Scientist: The target is a DUF2384 domain-containing protein from Pseudomonadota, possibly just one domain of it: MLLMMQFDELGYLRSRVEARCASLGIGEERTDAMLDAGFGTSAKATETRLRIVDEMLMLVTDVFGVGRGADWLRHHGETFGGATPLDLATGGLSGVRRVRDHLRILHDVLAD

The starting binder is a nanobody: EVQLVESGGGLVQAGGSLRLSCVASGITDGLHFMAWYRQPPGNERDWVATILRDKTKYADSVKGRFTVSRDNAKNTLYLQMNSLEPEDTATYYCWDELRSIWGQGTLVTVSS

Backbone model:
Amino acid sequence: MLLMMQFDELGYLRSRVEARCASLGIGEERTDAMLDAGFGTSAKATETRLRIVDEMLMLVTDVFGVGRGADWLRHHGETFGGATPLDLATGGLSGVRRVRDHLRILHDVLAD
Amino acid sequence: EVQLVESGGGLVQAGGSLRLSCVASGITDGLHFMAWYRQPPGNERDWVATILRDKTKYADSVKGRFTVSRDNAKNTLYLQMNSLEPEDTATYYCWDELRSIWGQGTLVTVSS
Repeated sequence: MLLMMQFDELGYLRSRVEARCASLGIGEERTDAMLDAGFGTSAKATETRLRIVDEMLMLVTDVFGVGRGADWLRHHGETFGGATPLDLATGGLSGVRRVRDHLRILHDVLAD
Repeated sequence: EVQLVESGGGLVQAGGSLRLSCVASGITDGLHFMAWYRQPPGNERDWVATILRDKTKYADSVKGRFTVSRDNAKNTLYLQMNSLEPEDTATYYCWDELRSIWGQGTLVTVSS
């Protein structure tokens, strides 16, 4: 059991998501919502969501930095139909995909 | 309490130039994540140009003709528009990506 946890790729993703959430000031309840795909969700669907969340959090930091990224996640406006990026990221898979895709566009500007 | 106000729009002949300004109030840390959009009459809002930190990017339709810049001492974003074409006719909006706010817009009309 412990040895398998050391090699569990999903375990690494969860730990990284938790660390990024902590650095962005995201509370435990919201962090758990990002990690939890809900009852009846397949292991593959859970992994897919977790990989998108992990990428989204990395992009927030890369584009804005930690402080401004934390602010960005909490501002609501027309970009996401009045929802905040954080609300979408803690909701369904389509919501976190929208946030990640938006951040990819911004990141591409910075990458050249 | 943050507001964006565009100005500098007007009527100009094809081939002419205009410089738009977007003055931000309530911002103390500079204009680091900004963009210009435009909405042609009867159409959806289209992306024009983005300035993120030190990087700029332009829509293909305006490359070489438009230049985005900022003066953080004046909390002002600029769009220099040269070689204007009738297809550039639109209401121009500035956008603050970090705070998810729009300005009220300034109308540019390019006559042939």

How does it sit on the target?

Colleague: The structures and binding effects are all computed, so they would need checking by experiment. Numbering is sequential along each chain, with no antibody scheme.

In the binder's CDR1, D29 forms a salt bridge with target R68, and F33 rests on target F64. CDR2 covers a hydrophobic helical patch made of target L106, V109 and L110, while its R53 hydrogen-bonds to the backbone of target D62 and V63. In CDR3, E97 and L98 lie against target F64 and W72, and framework W102 hydrogen-bonds to target E78.

Scientist: What does H32→W do in the binder's CDR1, where the histidine only grazes target R68?

Colleague: Predicted binding is stronger, and this design becomes the running best. The tryptophan packs against target R68, as binder F33 now does, and binder R99 settles against target H75. A broad ring that retains a polar group may suit the arginine's flat, charged end.

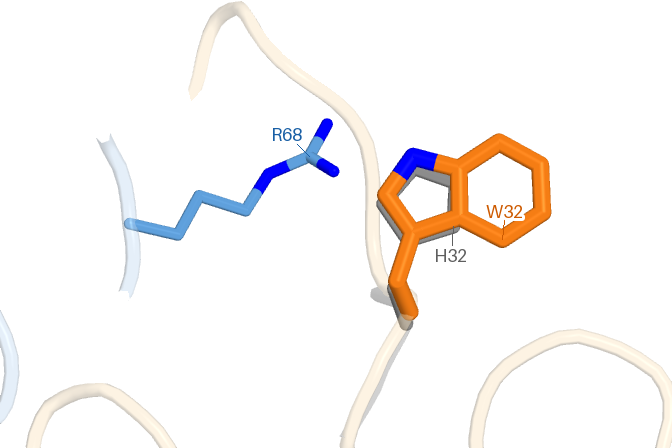
Binder H32→W beside target R68, with the old side chain in gray, the new one in orange and target residues in blue. Dashes in these pictures mark polar contacts in a single prediction; the discussion ignores those that don't recur across predictions.

Scientist: So binder R99, in CDR3, now leans on target H75. What about R99→D?

Colleague: Predicted affinity is much lower, so arginine stays. The model finds no reliable placement for this binder, leaving no contacts to interpret. The charge reversal may be unfavorable near acidic target residues such as D71.

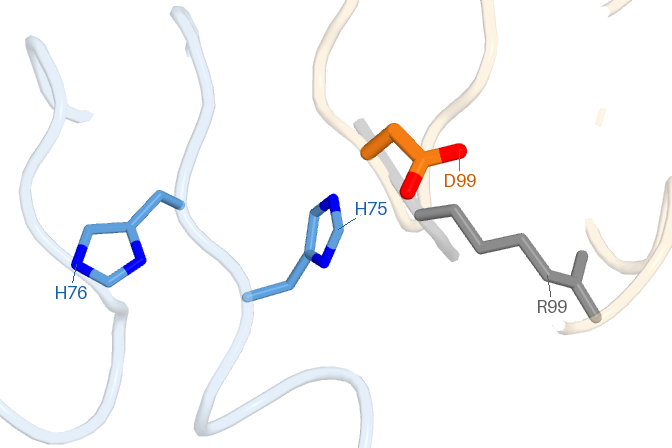
Binder R99→D with target H75 and H76.

Scientist: Binder F33 lies against target F64 and R68. How does F33→W fare?

Colleague: It makes predicted binding far weaker and is dropped. No trustworthy pose emerges, so I can only suggest that the double ring is too bulky for the space phenylalanine occupies.

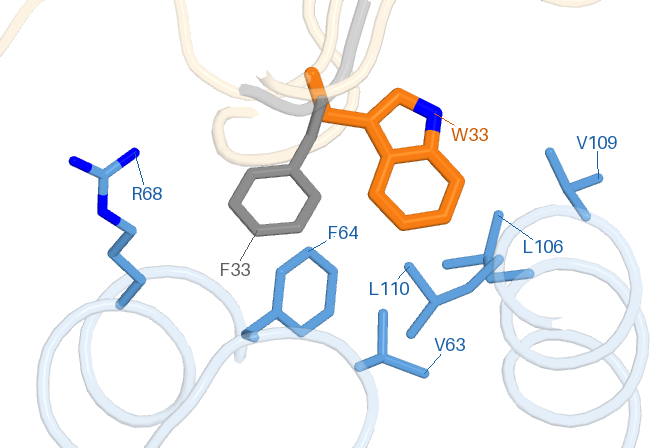
Binder F33→W among target V63, F64, R68, L106, V109 and L110.

Scientist: In CDR3, E97 packs against target F64 and L106 and hydrogen-bonds to target H102. What happens with E97→D?

Colleague: Predicted affinity falls sharply, and glutamate is kept. The complex cannot be modelled with confidence. Aspartate has the same charge but one less methylene, so reach probably matters: glutamate can lie along hydrophobic residues and still deliver its carboxylate to the histidine.

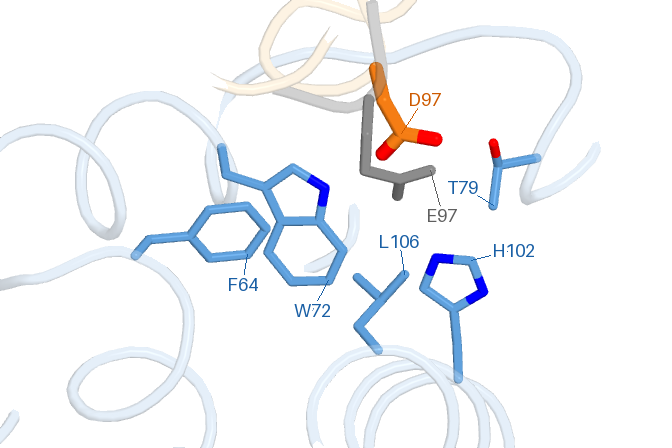
Binder E97→D with target F64, W72, T79, H102 and L106.

Scientist: Back at binder R99, which rests on target H75, what does R99→K give?

Colleague: Essentially unchanged predicted binding, so the running best keeps arginine. Lysine only brushes target D71, H75 and H76. Set beside the aspartate result, this suggests that charge matters more here than close packing.

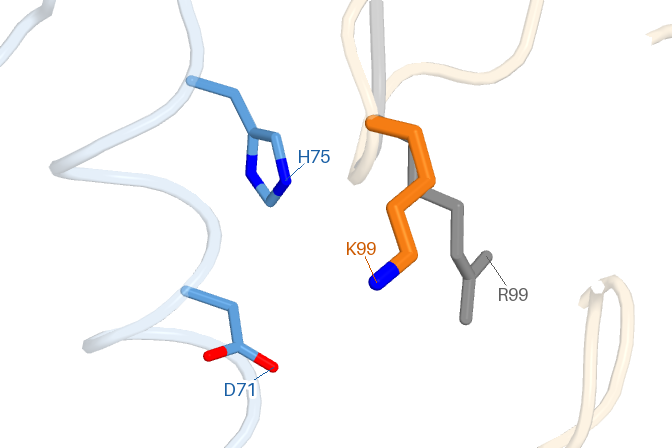
Binder R99→K near target D71 and H75.

Scientist: In CDR2, R53 hydrogen-bonds to the backbone of target D62 and touches target L110. What follows from R53→D?

Colleague: Predicted binding is much weaker, and the replacement is discarded. The aspartate forms a salt bridge with target R68 in a shifted pose. Binder D29 loses its own salt bridge and backbone hydrogen bond to that arginine, and binder F33 leaves it too, although new packing appears on target V109 and L110. The added acid may compete for a partner that was already engaged.

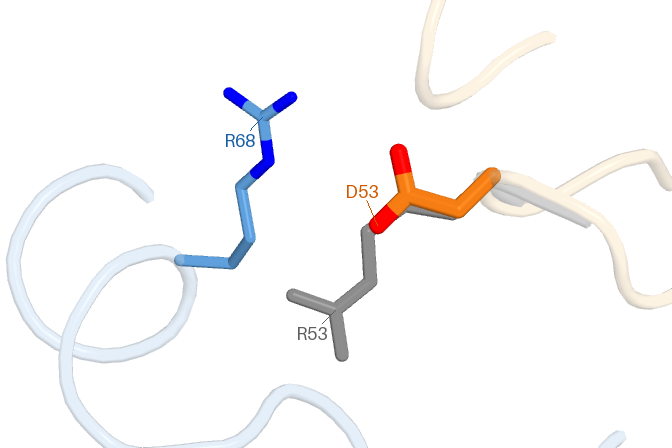
Binder R53→D with target R68, the old binder overlaid on the new pose.

Scientist: Binder S100, in CDR3, makes only glancing contact with target H76 and G77. And S100→G?

Colleague: Predicted affinity is higher, making H32→W/S100→G the running best. Glycine just skims target H76 and E78, while binder L98 loses its backbone hydrogen bond to target H75 and binder R99 loses its packing there. These contacts don't explain the gain. Serine may simply be a poor match for this target loop.

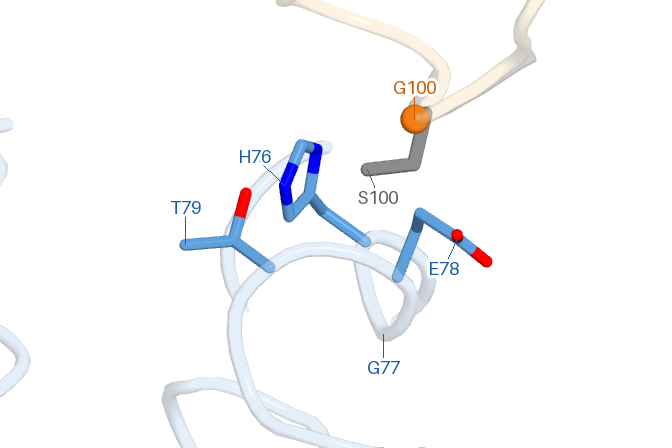
Binder S100→G beside target H76, G77, E78 and T79.

Scientist: What about T56→I in CDR2, where the threonine has no lasting contact with the target?

Colleague: Predicted binding stays about level, and threonine remains. Isoleucine doesn't engage the target either, so its extra hydrophobic surface presumably has nothing there to cover.

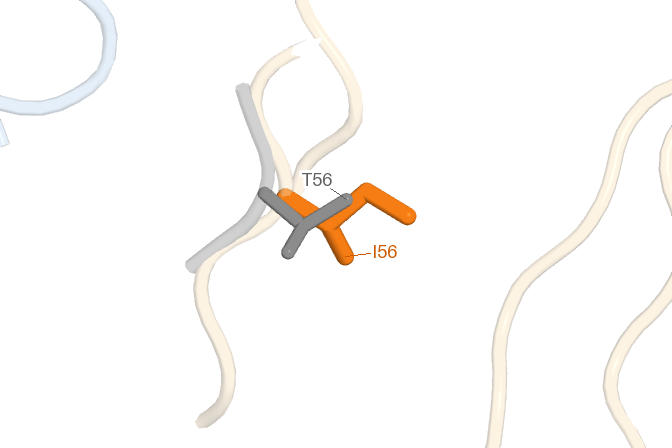
Binder T56→I, with no target residue near enough to be drawn.

Scientist: Binder G100 lightly touches target H76 and E78. How does G100→D compare?

Colleague: It strengthens predicted binding, so the running best now carries W32 and D100. The aspartate packs against target G77 and T79 and hydrogen-bonds to the backbone of target E78 and T79, as well as to that threonine's side chain. A short carboxylate is well suited to accepting bonds from a loop's amides and hydroxyl, which probably contributes.

Elsewhere, binder R45 gains a salt bridge with target E78 as binder W102 loses its packing there, and binder L98 recovers its bond to target H75. Binder F33 trades target R68 for V63, and binder R53 releases target D62.

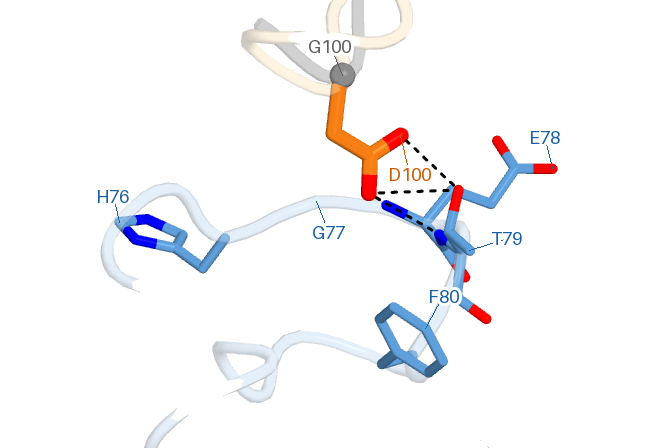
Binder G100→D against the target loop from H76 to F80.

Scientist: In CDR2, L52 sits on target L106, V109 and L110. What does L52→Q do?

Colleague: Predicted affinity is lower, so leucine stays. Of that patch, glutamine holds only target L110. Binder W32, F33 and T50 gain some packing, but hydrogen bonds disappear between binder D29 and target R68 and between binder R53 and target V63. A polar amide is probably a poorer cover for these hydrophobic side chains.

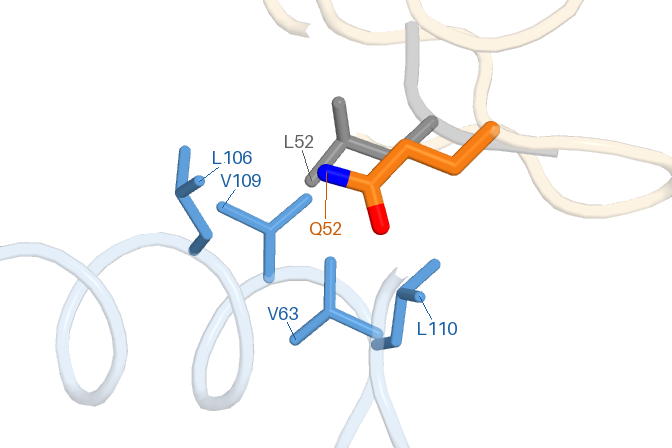
Binder L52→Q with target V63, L106, V109 and L110.

Scientist: And L52→R, replacing the same leucine on the same patch?

Colleague: Predicted binding is weaker than for the running best, which stands. Arginine touches target L106 and L110 and hydrogen-bonds to the former's backbone, but gives up target V109. Neighboring binder R53 loses its hold on target V63 and L110. The new bond apparently cannot repay the cost of putting a charge on a nonpolar surface.

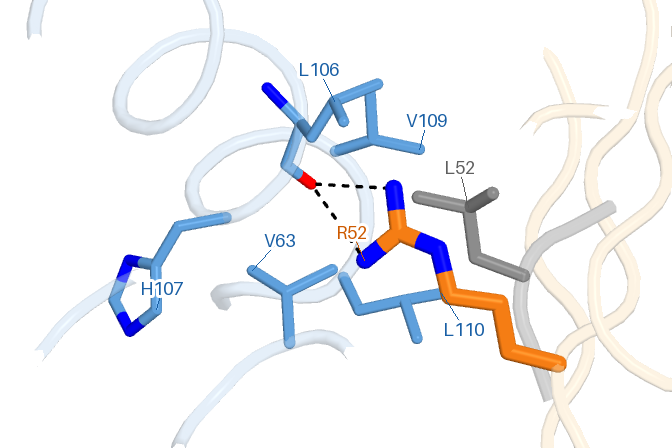
Binder L52→R with target V63, L106, H107, V109 and L110.

Scientist: Binder D100 packs against target G77 and T79 and bonds to target E78 and T79. What comes of D100→Y?

Colleague: A large drop in predicted affinity, so aspartate is retained. Tyrosine hydrogen-bonds to target W72 and spreads over target W72, H75, H76, T79 and F80. However, the aspartate's bonds to the loop are gone, and binder E97 loses a hydrogen bond to target W72 and its packing on target F64. The ring seems to gain its contacts at the expense of more valuable ones.

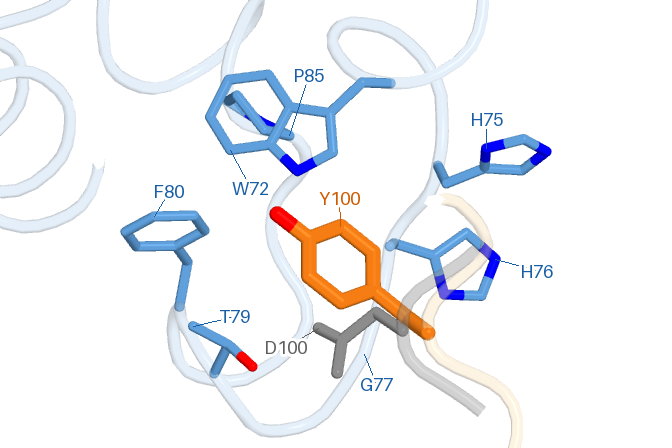
Binder D100→Y among target W72, H75, H76, G77, T79, F80 and P85.

Scientist: With binder L52 still covering target L106, V109 and L110, how does L52→F turn out?

Colleague: Predicted binding is far weaker, and leucine is kept. Phenylalanine touches the same residues, and the only loss is binder K55's contact with target V109, which hardly accounts for so large an effect. Perhaps a rigid, flat ring fits this surface less well than a branched chain.

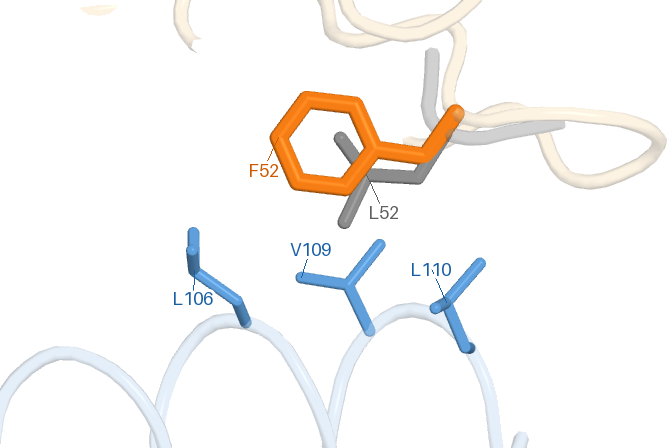
Binder L52→F over target L106, V109 and L110.

Scientist: In CDR3, L98 contacts target F64, R68 and W72, and its backbone bonds to target H75. What about L98→I?

Colleague: There is no appreciable change in predicted affinity, so leucine remains. Isoleucine keeps all of those except the packing on target W72, and binder F33 picks up target R68. Either branching pattern appears to fill this site adequately.

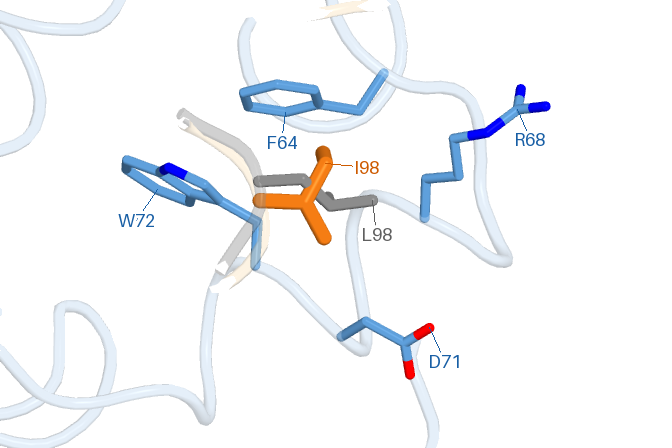
Binder L98→I with target F64, R68, D71 and W72.

Scientist: Binder F33 currently rests on target V63 and F64. What is the effect of F33→Y?

Colleague: Predicted binding is comparable, and the running best is unchanged. Tyrosine keeps that packing and adds a hydrogen bond to the backbone of target V63. Binder W32 closes on target R68, while binder K55 leaves target V109. The new bond may only offset the cost of taking the hydroxyl out of water.

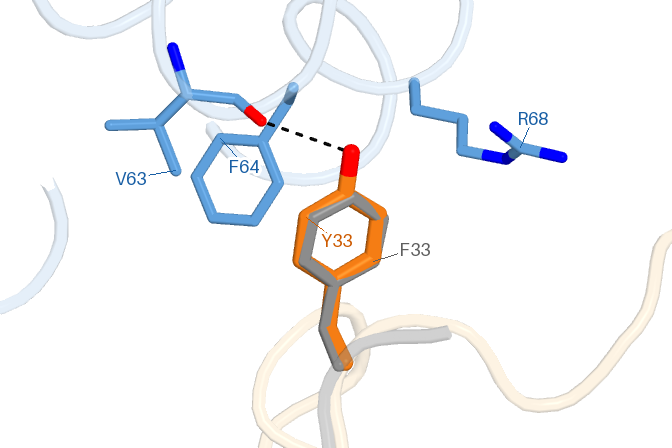
Binder F33→Y beside target V63, F64 and R68.

Scientist: In the running best, binder W32 only grazes target R68. How does W32→Y do?

Colleague: Predicted affinity is about the same, so tryptophan stays. Tyrosine makes similarly light contact with target R68. It too is a large aromatic with a polar group, which may be why it can stand in.

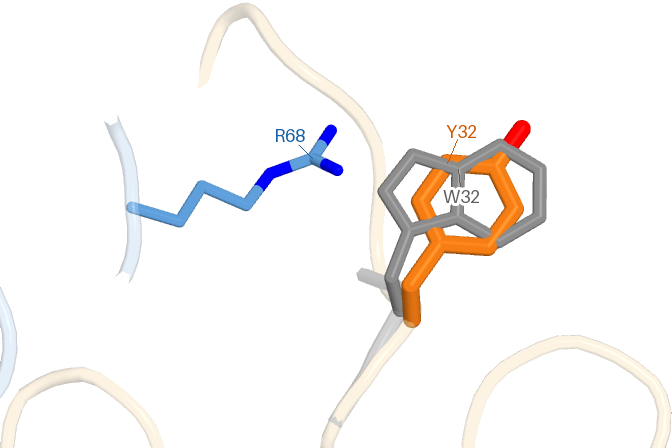
Binder W32→Y next to target R68.

Scientist: And W32→F, at that same light contact with target R68?

Colleague: Here predicted binding is much weaker, and the replacement is not carried forward. Phenylalanine packs against target F64 and R68, binder F33 reaches target L106 and V109, and binder R53 regains target D62. Meanwhile binder L52 loses target L106, and binder E97 loses its backbone bond to target W72. A wholly nonpolar ring may settle further into the interface and disturb its neighbors.

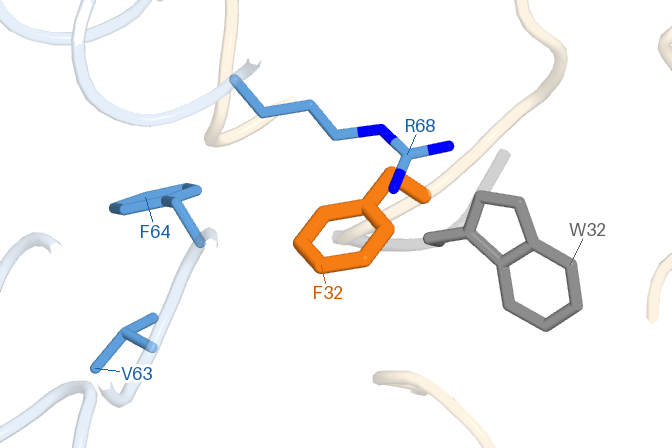
Binder W32→F with target V63, F64 and R68.

Scientist: Binder R53 now bonds to the backbone of target V63 and lies against target L110. What does R53→A show?

Colleague: Predicted affinity goes down, so arginine is kept. Alanine cannot make that bond and scarcely reaches target L110, and binder F33 loses target V63. Arginine probably supplies both the length for packing and a donor for the backbone carbonyl, which alanine and aspartate lack.

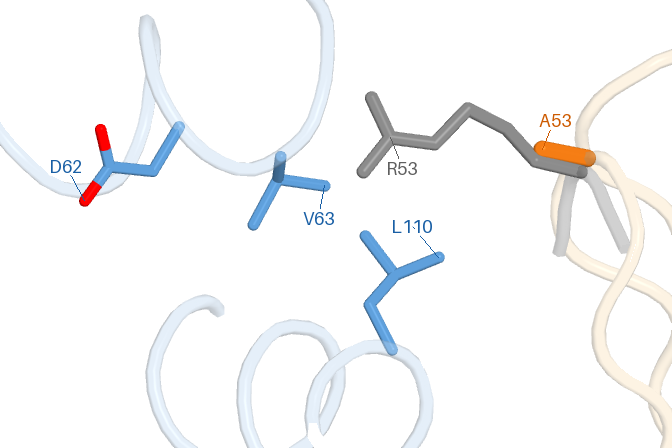
Binder R53→A near target D62, V63 and L110.

Scientist: Which design is best overall?

Colleague: It is H32→W/S100→D, with far stronger predicted binding than the start and a confidently modelled interface: EVQLVESGGGLVQAGGSLRLSCVASGITDGLWFMAWYRQPPGNERDWVATILRDKTKYADSVKGRFTVSRDNAKNTLYLQMNSLEPEDTATYYCWDELRDIWGQGTLVTVSS

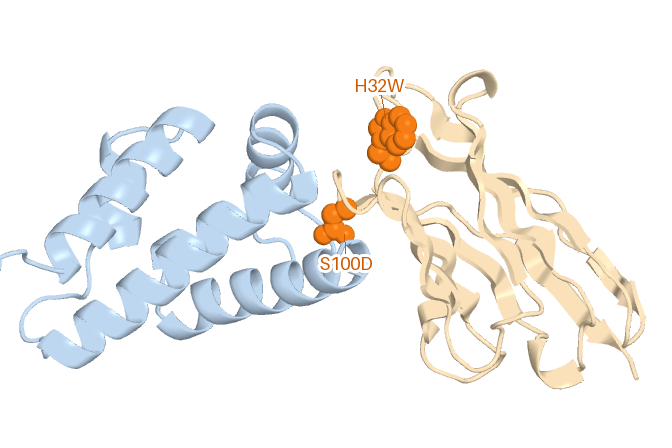
The whole final complex, with the target in pale blue, the binder in pale orange and the side chains of H32→W/S100→D as orange spheres.

Scientist: What does this target want from a binder?

Colleague: The predictions favor closely fitted hydrophobic contacts with well-placed polar groups around them. Binder position 52 prefers leucine over target L106, V109 and L110. Target F64 is served by phenylalanine or tyrosine at binder 33 and leucine or isoleucine at binder 98. Binder 97 needs glutamate's reach toward target W72 and H102, binder 100 does best with aspartate against the target loop at G77 to T79, and binder 53 favors arginine. Near target R68, the predictions favor tryptophan or tyrosine at binder 32, alongside the salt bridge from binder D29, whose own contribution is untested.

On the binder, they argue against aspartate at 53, 97 or 99, alanine at 53, tryptophan at 33, tyrosine at 100, phenylalanine at 32, and polar or aromatic replacements at 52. Extra contacts are a poor guide to predicted affinity when they displace the ones already holding the interface together.